A minibinder against a DUF4333 protein

The surface our binder covers is a patch of helix and loop, with greasy side chains among charged ones, on a DUF4333 domain-containing protein from an Acidimicrobiaceae bacterium. Every structure and outcome here comes from a model's prediction, not from an experiment.

Here is the target: MTILMAILLLASGCGSKPAFKDEVAKIIHGRCVVALEQQADSVASLLEAELSIADACTCAVDLVAENYEVIDLTMMGDETMDIVLTNAGRTCTDRLTG

And here is the starting binder, our first lead: DEERRRKRRLRREMRRFFRRNPEARELFYNYFRDFFRQYGADDFDFLYEEDADYDIDEAEEAFAAFVLAYNDPNGRFRRFLRA

Folding the sequences together gives this model.
């Protein structure tokens, strides 16, 4: 199962378009941590799974990169950015703890 | 054509951003000084030329990283602007 999933990801080219580059990724990750730590249910789920908020936000950065181009992020207001990152963080928490 | 479209969009977004935030022009140039110097530029006006030859991936990353840092309420620019 794990080997097959890895082969499918490589064959589909999931890594062909890179995630956000270092500086953008760092900024988004930091904002995700601040947003997700306000979500008590996510924090509790991560703690039970022996995972950190930072772990969930690493996943969230990749999820945002899948759905947004880097230039799209320049057009978001602070409220929209926080909603997007909260949703990505909660989604990633569910994936990591489910 | 894809590269040309991306450069057009970048120019449009940069014009919008720096019209709304004129004080940010000098900050952007200073933060990415090495990027601009590789093109022999004293400012970023060369990016506005239609046929300008530059790395669109690098330019988008530089502008986006700056805008995100500039707008971050807990970021370094927010603290300096308040001081």
């Amino acid at each position: 199962m794990t080997i097959l999933m890895a082969i499918l990801l490589l064959a589909s080219g999931c890594g062909s378009k890179p995630a956000f580059k270092d500086e953008v990724a760092k900024i988004i990750h930091g904002r995700c941590v601040v947003a997700l730590e306000q979500q008590a249910d996510s924090v509790a789920s991560l703690l039970e799974a022996e995972l950190s908020i930072a772990d969930a936000c690493t996943c969230a950065v990749d999820l945002v990169a899948e759905n947004y181009e880097v230039i799209d992020l320049t057009m978001m207001g602070d409220e929209t950015m926080d909603i997007v990152l909260t949703n990505a963080g909660r989604t990633c928490t569910d994936r990591l703890t489910g | 054509d894809e590269e040309r479209r991306r450069k057009r969009r970048l120019r449009r977004e940069m014009r919008r951003f720096f019209r709304r935030n004129p004080e940010a022009r000098e900050l952007f140039y200073n933060y990415f000084r090495d990027f601009f110097r590789q093109y022999g530029a004293d400012d970023f006006d060369f990016l506005y030329e239609e046929d300008a030859d530059y790395d669109i991936d690098e330019a988008e990353e530089a502008f986006a990283a700056f805008v995100l840092a500039y707008n971050d309420p807990n970021g370094r620019f927010r603290r300096f602007l308040r001081a």

Substitutions are always in the binder, and each candidate is built on the current lead and compared with it.

1. We begin with R to E at position 9 and V to L at 67. This candidate is predicted to behave as a compromised binder. R9, in helix 1, forms a salt bridge with the target's D72, while V67, in helix 4, rests on the target's T74. Glutamate could repel D72, but no reliable pose emerges to check that.

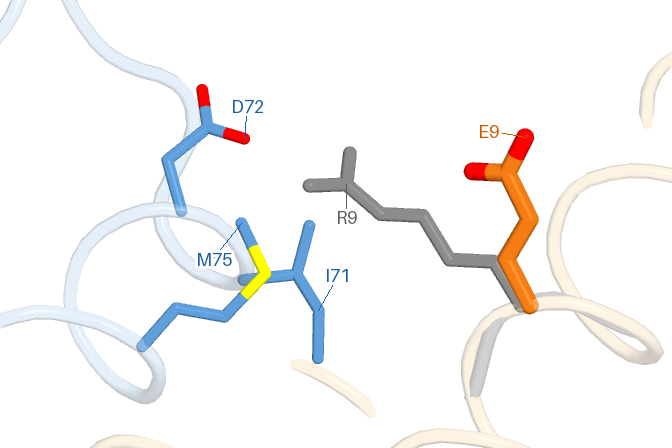
R to E at 9, overlaid on the earlier pose near target I71, D72 and M75, with the old side chain gray, the new orange and the target blue. In every panel, a dashed line is a polar contact in that particular model; the description keeps to bonds found in a majority of the models.

2. Following E to D at position 61 and L to I at 68, predicted binding is weaker. E61 touches the target's K21 and V24, hydrogen bonding to the latter's backbone, and L68 meets the target's I27 and L73. Shortening one and reshaping the other may spoil the fit, though the new placement is uncertain.

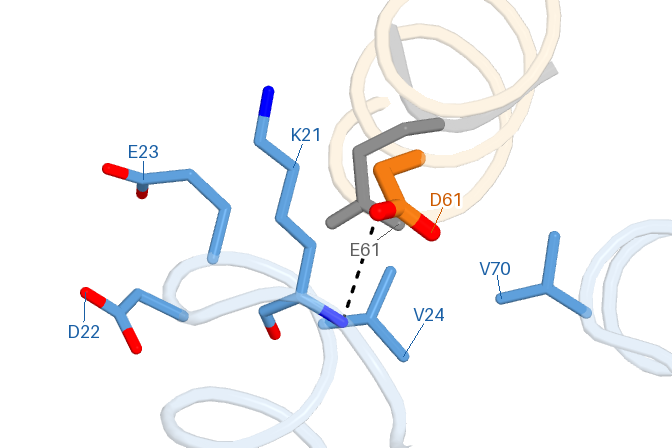
E to D at 61, near target K21, V24 and V70.

3. What R to M at position 9 and A to S at 64 do, basically, is reduce predicted binding. The model cannot settle on a pose. Methionine cannot form the salt bridge to target D72, and serine brings a hydroxyl to where alanine meets the target's greasy V70.

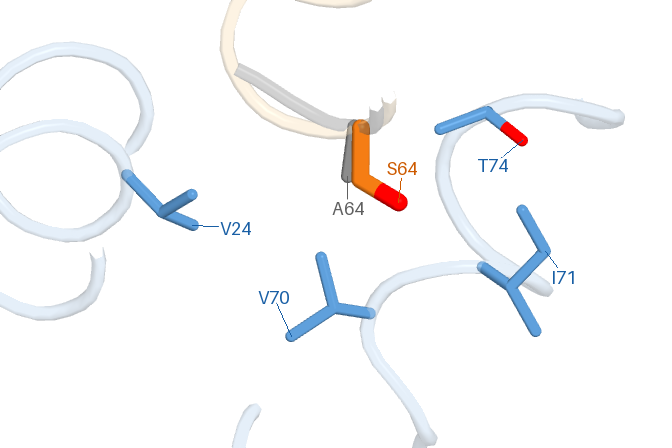
A to S at 64, near target V24, V70 and T74.

4. With E to F at position 61 and F to A at 63, predicted affinity decreases. F63 lies across the target's I71 and T74, and alanine would leave much of that surface uncovered. Without a dependable pose, we cannot judge the new ring at 61.

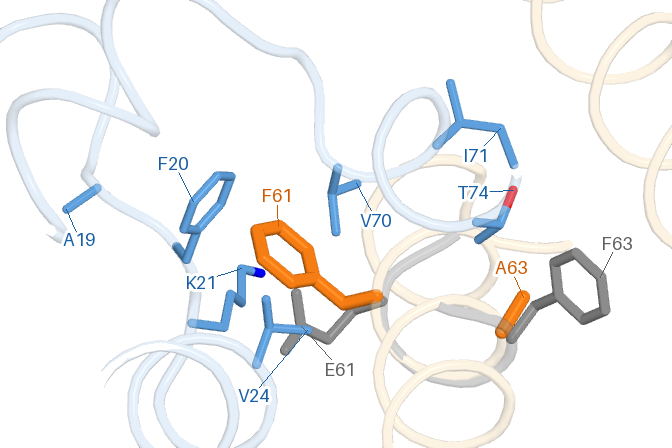
E to F at 61 and F to A at 63, overlaid on the earlier pose near target K21, V24, I71 and T74.

5. The candidate with R to Q at position 9 and F to A at 63 behaves as a poorer binder in the model. Its position on the target is unresolved. It gives up both the charge facing target D72 and the ring covering target I71, and either could matter.

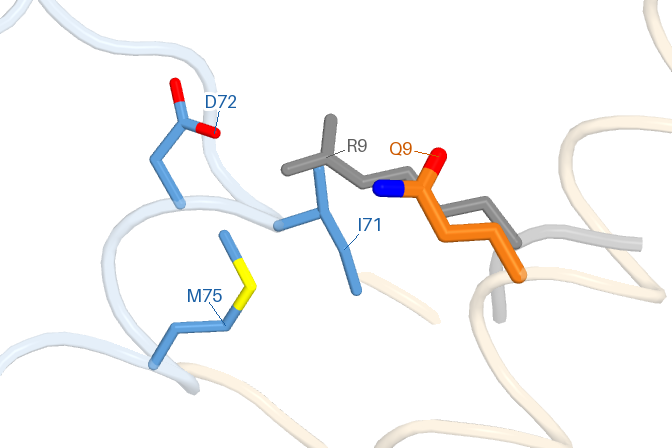
R to Q at 9, near target I71, D72 and M75.

6. Following F to I at position 63 and A to L at 64, the binder is expected to hold more weakly. Both sites stay hydrophobic, yet no convincing complex forms. Perhaps isoleucine cannot replace the flat ring, or leucine is too bulky against target V70.

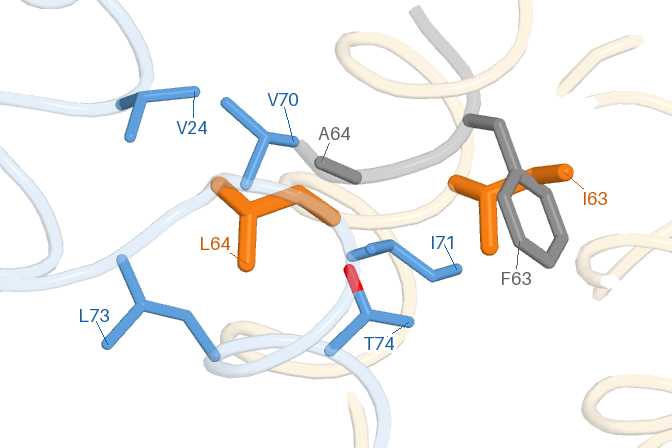
F to I at 63 and A to L at 64, near target V70, I71 and T74.

7. What F to Y at position 32 and N to R at 71 do is boost predicted binding. F32, in helix 2, has no lasting contact, whereas tyrosine's hydroxyl hydrogen bonds to the target's E23. The binder's N71 only grazes target D78. Arginine forms a salt bridge with it and hydrogen bonds to the backbone of target M76, despite approaching the target's positive R31. Binder L68 also gains target M81. Either substitution could be responsible, and both enter the current lead.

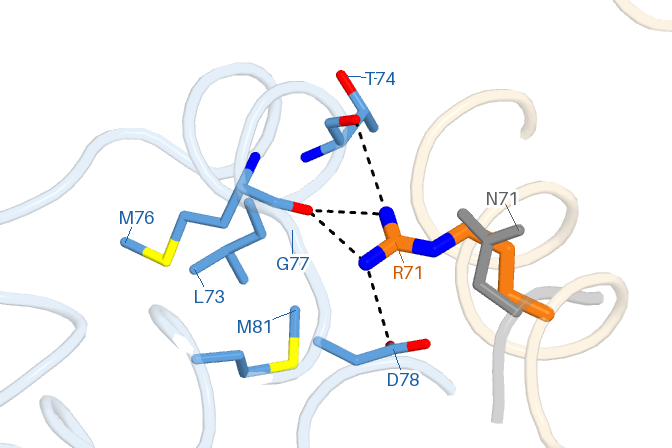
N to R at 71, near target M76, D78 and M81.

8. With F to K at position 63 and A to K at 65, predicted affinity falls steeply. A65 sits against the target's E23, so lysine might seem a natural partner, but no trustworthy pose results. It may lack room, and the other lysine replaces a hydrophobic contact with a charge.

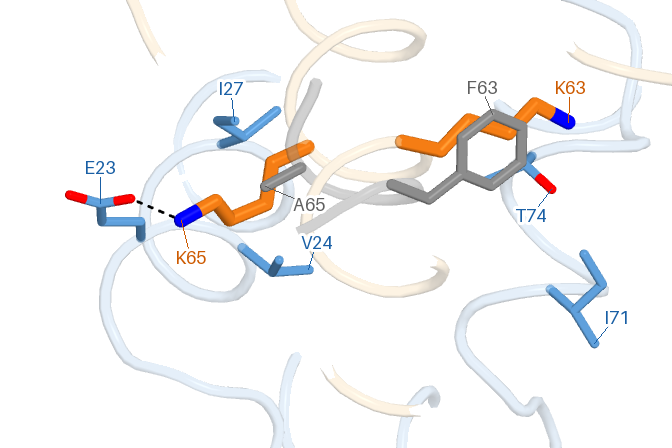
F to K at 63 and A to K at 65, near target E23, I71 and T74.

9. The candidate with L to M at position 10 and L to F at 68 is modelled as a weaker binder. L10 only brushes the target's I71, while L68 nestles among the target's I27, L73 and M81. A rigid ring may fit there poorly, though the new contacts cannot be read.

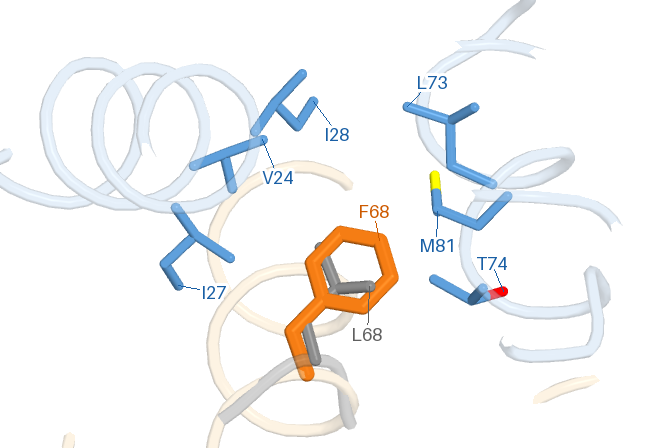
L to F at 68, near target I27, L73 and M81.

10. Following E to W at position 60 and A to Y at 65, predicted binding is much weaker. E60 skims the target's V70, and A65 adjoins the target's E23. Large rings could hold helix 4 off the surface, although the model offers no firm arrangement.

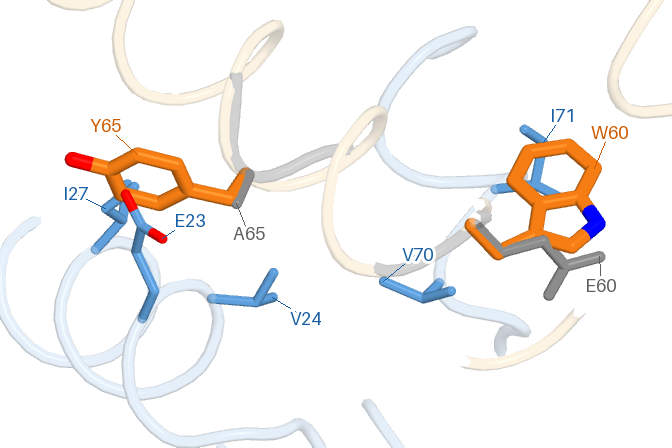
E to W at 60 and A to Y at 65, overlaid on the earlier pose near target E23, V70 and I71.

11. What E to D at position 61 and R to K at 71 do is lower predicted binding. Aspartate loses the target's K21 and only grazes its V24 and V70. Lysine hydrogen bonds to the backbone of target T74 instead of M76 and loses the D78 salt bridge, while binder L68 leaves target M81. Both charges are preserved, so reach and shape seem to matter.

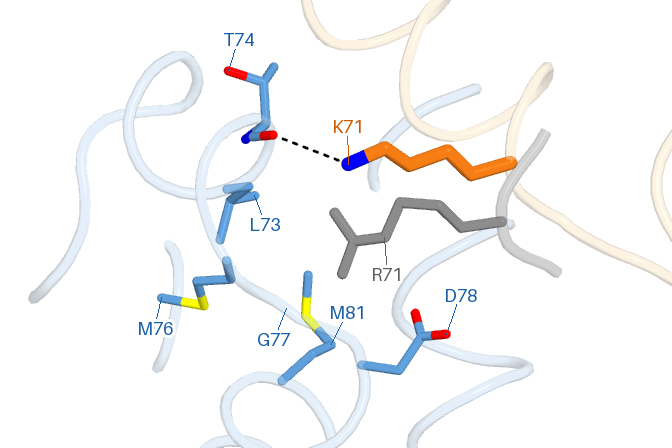
R to K at 71, near target T74, M76 and D78.

12. With E to R at position 13 and F to V at 63, predicted affinity drops. Arginine lies against the target's I71 and M75, just as glutamate does. Valine, however, loses the ring's hold on target I71 and T74, making it the likelier cause.

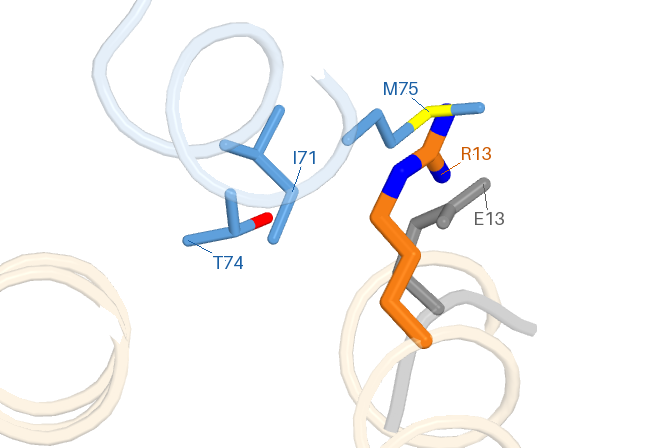
E to R at 13, near target I71, T74 and M75.

13. The candidate with A to E at position 64 and V to I at 67 behaves, in prediction, as a badly compromised binder. Its docking is uncertain. Glutamate would push bulk and charge toward the target's V70, and isoleucine might crowd the target's T74.

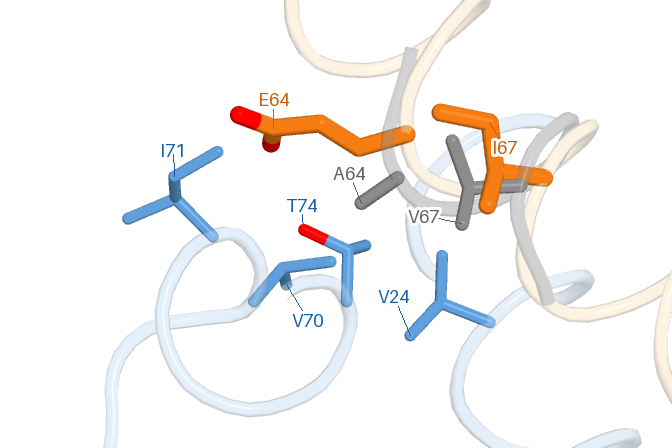
A to E at 64 and V to I at 67, near target V70 and T74.

14. Following E to V at position 13 and E to H at 61, predicted binding is stronger. Valine keeps the contacts with the target's I71 and M75, plausibly suiting those greasy partners better than an acid does. Histidine keeps the target's K21 and V24 and extends to its F20 and V70. The pair joins the current lead, with the credit undivided.

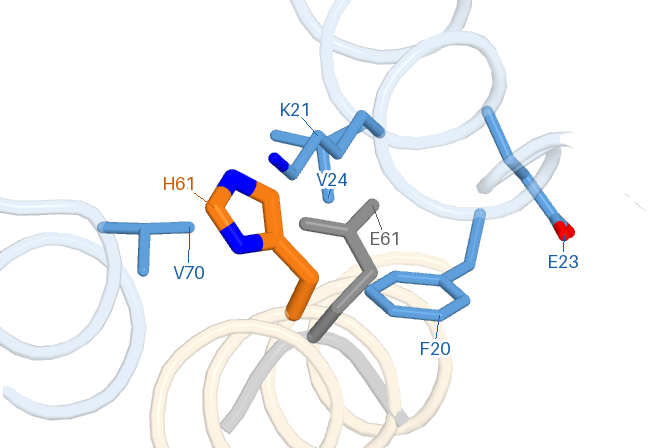
E to H at 61, near target F20, K21, V24 and V70.

15. What L to A at position 10 and A to H at 62 do is boost predicted binding greatly. Position 10 still just brushes the target's I71, but histidine hydrogen bonds to the target's E23, where alanine has no stable contact. Binder D57 gains a salt bridge to target K21, and binder E60 settles against target I71. Binder R9 loses I71 and a salt bridge to target E69. The interface may have shifted as a whole, and we carry both substitutions forward.

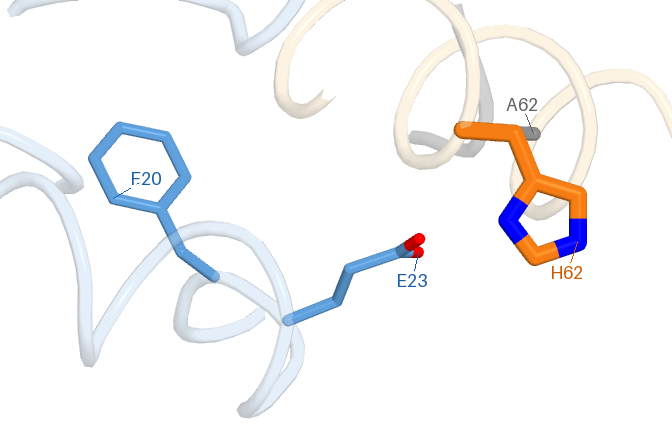
A to H at 62, near target F20 and E23.

16. With A to L at position 64 and L to H at 68, predicted affinity decreases sharply, and no clear pose survives. A64 sits lightly by the target's V24, V70 and T74, perhaps with little room to grow. Histidine would bring polarity to leucine's place against target I27 and M81.

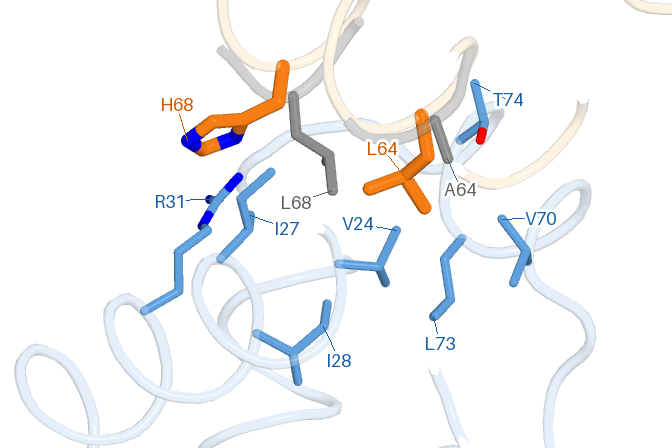
A to L at 64 and L to H at 68, near target V24, I27, V70 and T74.

17. The candidate with R to K at position 9 and E to T at 60 is predicted to be a far poorer binder. Yet lysine keeps the salt bridge to target D72 and adds contact with target I71, while threonine still meets the target's V70 and I71. These contacts do not explain the loss.

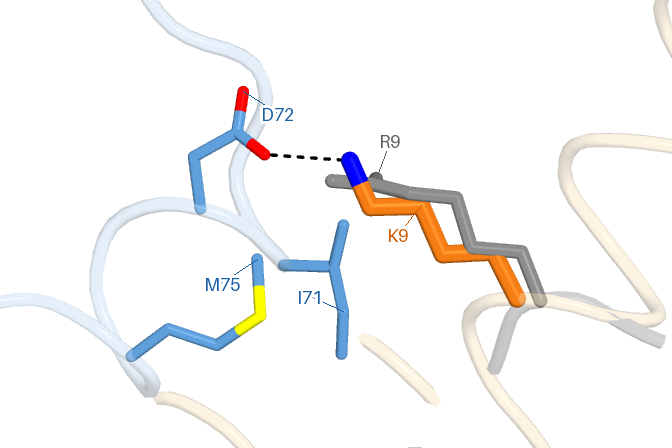
R to K at 9, near target I71, D72 and M75.

18. Following H to R at position 61 and F to V at 63, binding is expected to be far weaker. H61 fits among the target's F20, K21, V24 and V70, hydrogen bonding to K21's backbone. Arginine may fit badly there, and valine again removes the ring at 63, but the pose is too uncertain to say.

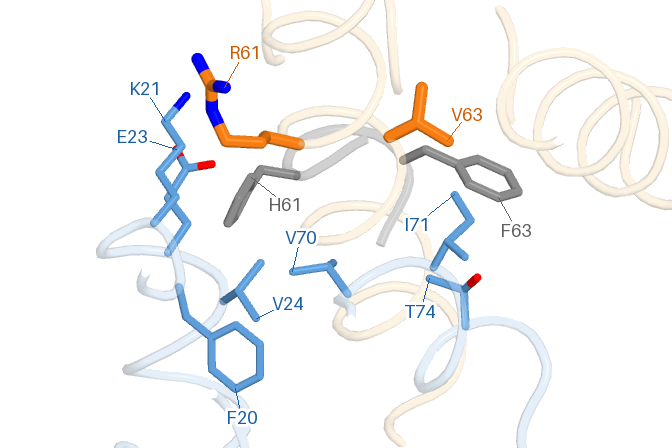
H to R at 61 and F to V at 63, near target F20, K21, I71 and T74.

The best design is candidate 15, which also carries the substitutions from candidates 7 and 14. It is predicted to bind far better than the start, with a confidently modelled interface.

Its sequence is: DEERRRKRRARRVMRRFFRRNPEARELFYNYYRDFFRQYGADDFDFLYEEDADYDIDEAEHHFAAFVLAYRDPNGRFRRFLRA

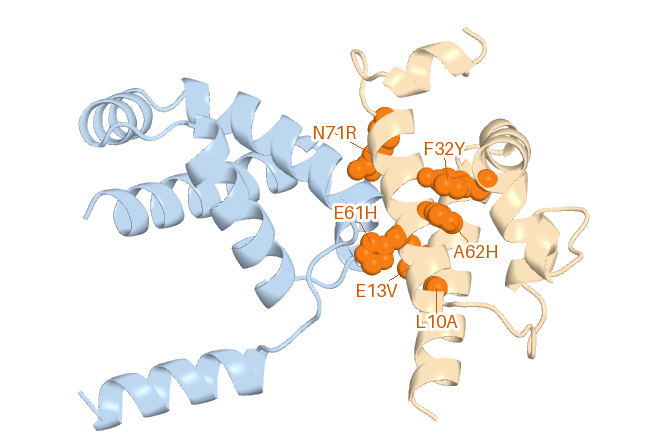
The final complex, with the target pale blue, the binder pale orange and the substituted side chains as orange spheres.

So what does this target want? The predictions favor a close-fitting helix 4: F63 over target I71 and T74, V67 on target T74, L68 against target I27 and M81, and small alanines at 64 and 65. Binder H61 covers the target's F20, K21, V24 and V70, while binder E60 and V13 flank target I71.

Around that core, they favor polar partners. Binder Y32 and H62 hydrogen bond to target E23, and binder R71 to the backbone of target M76. Binder R9 pairs with target D72, and binder D57 with target K21.

They argue against losing the ring at 63, enlarging 64 or 65, reshaping 67 or 68, and assuming that a like-charged replacement will do. Because substitutions always come in pairs here, each preference remains an inference.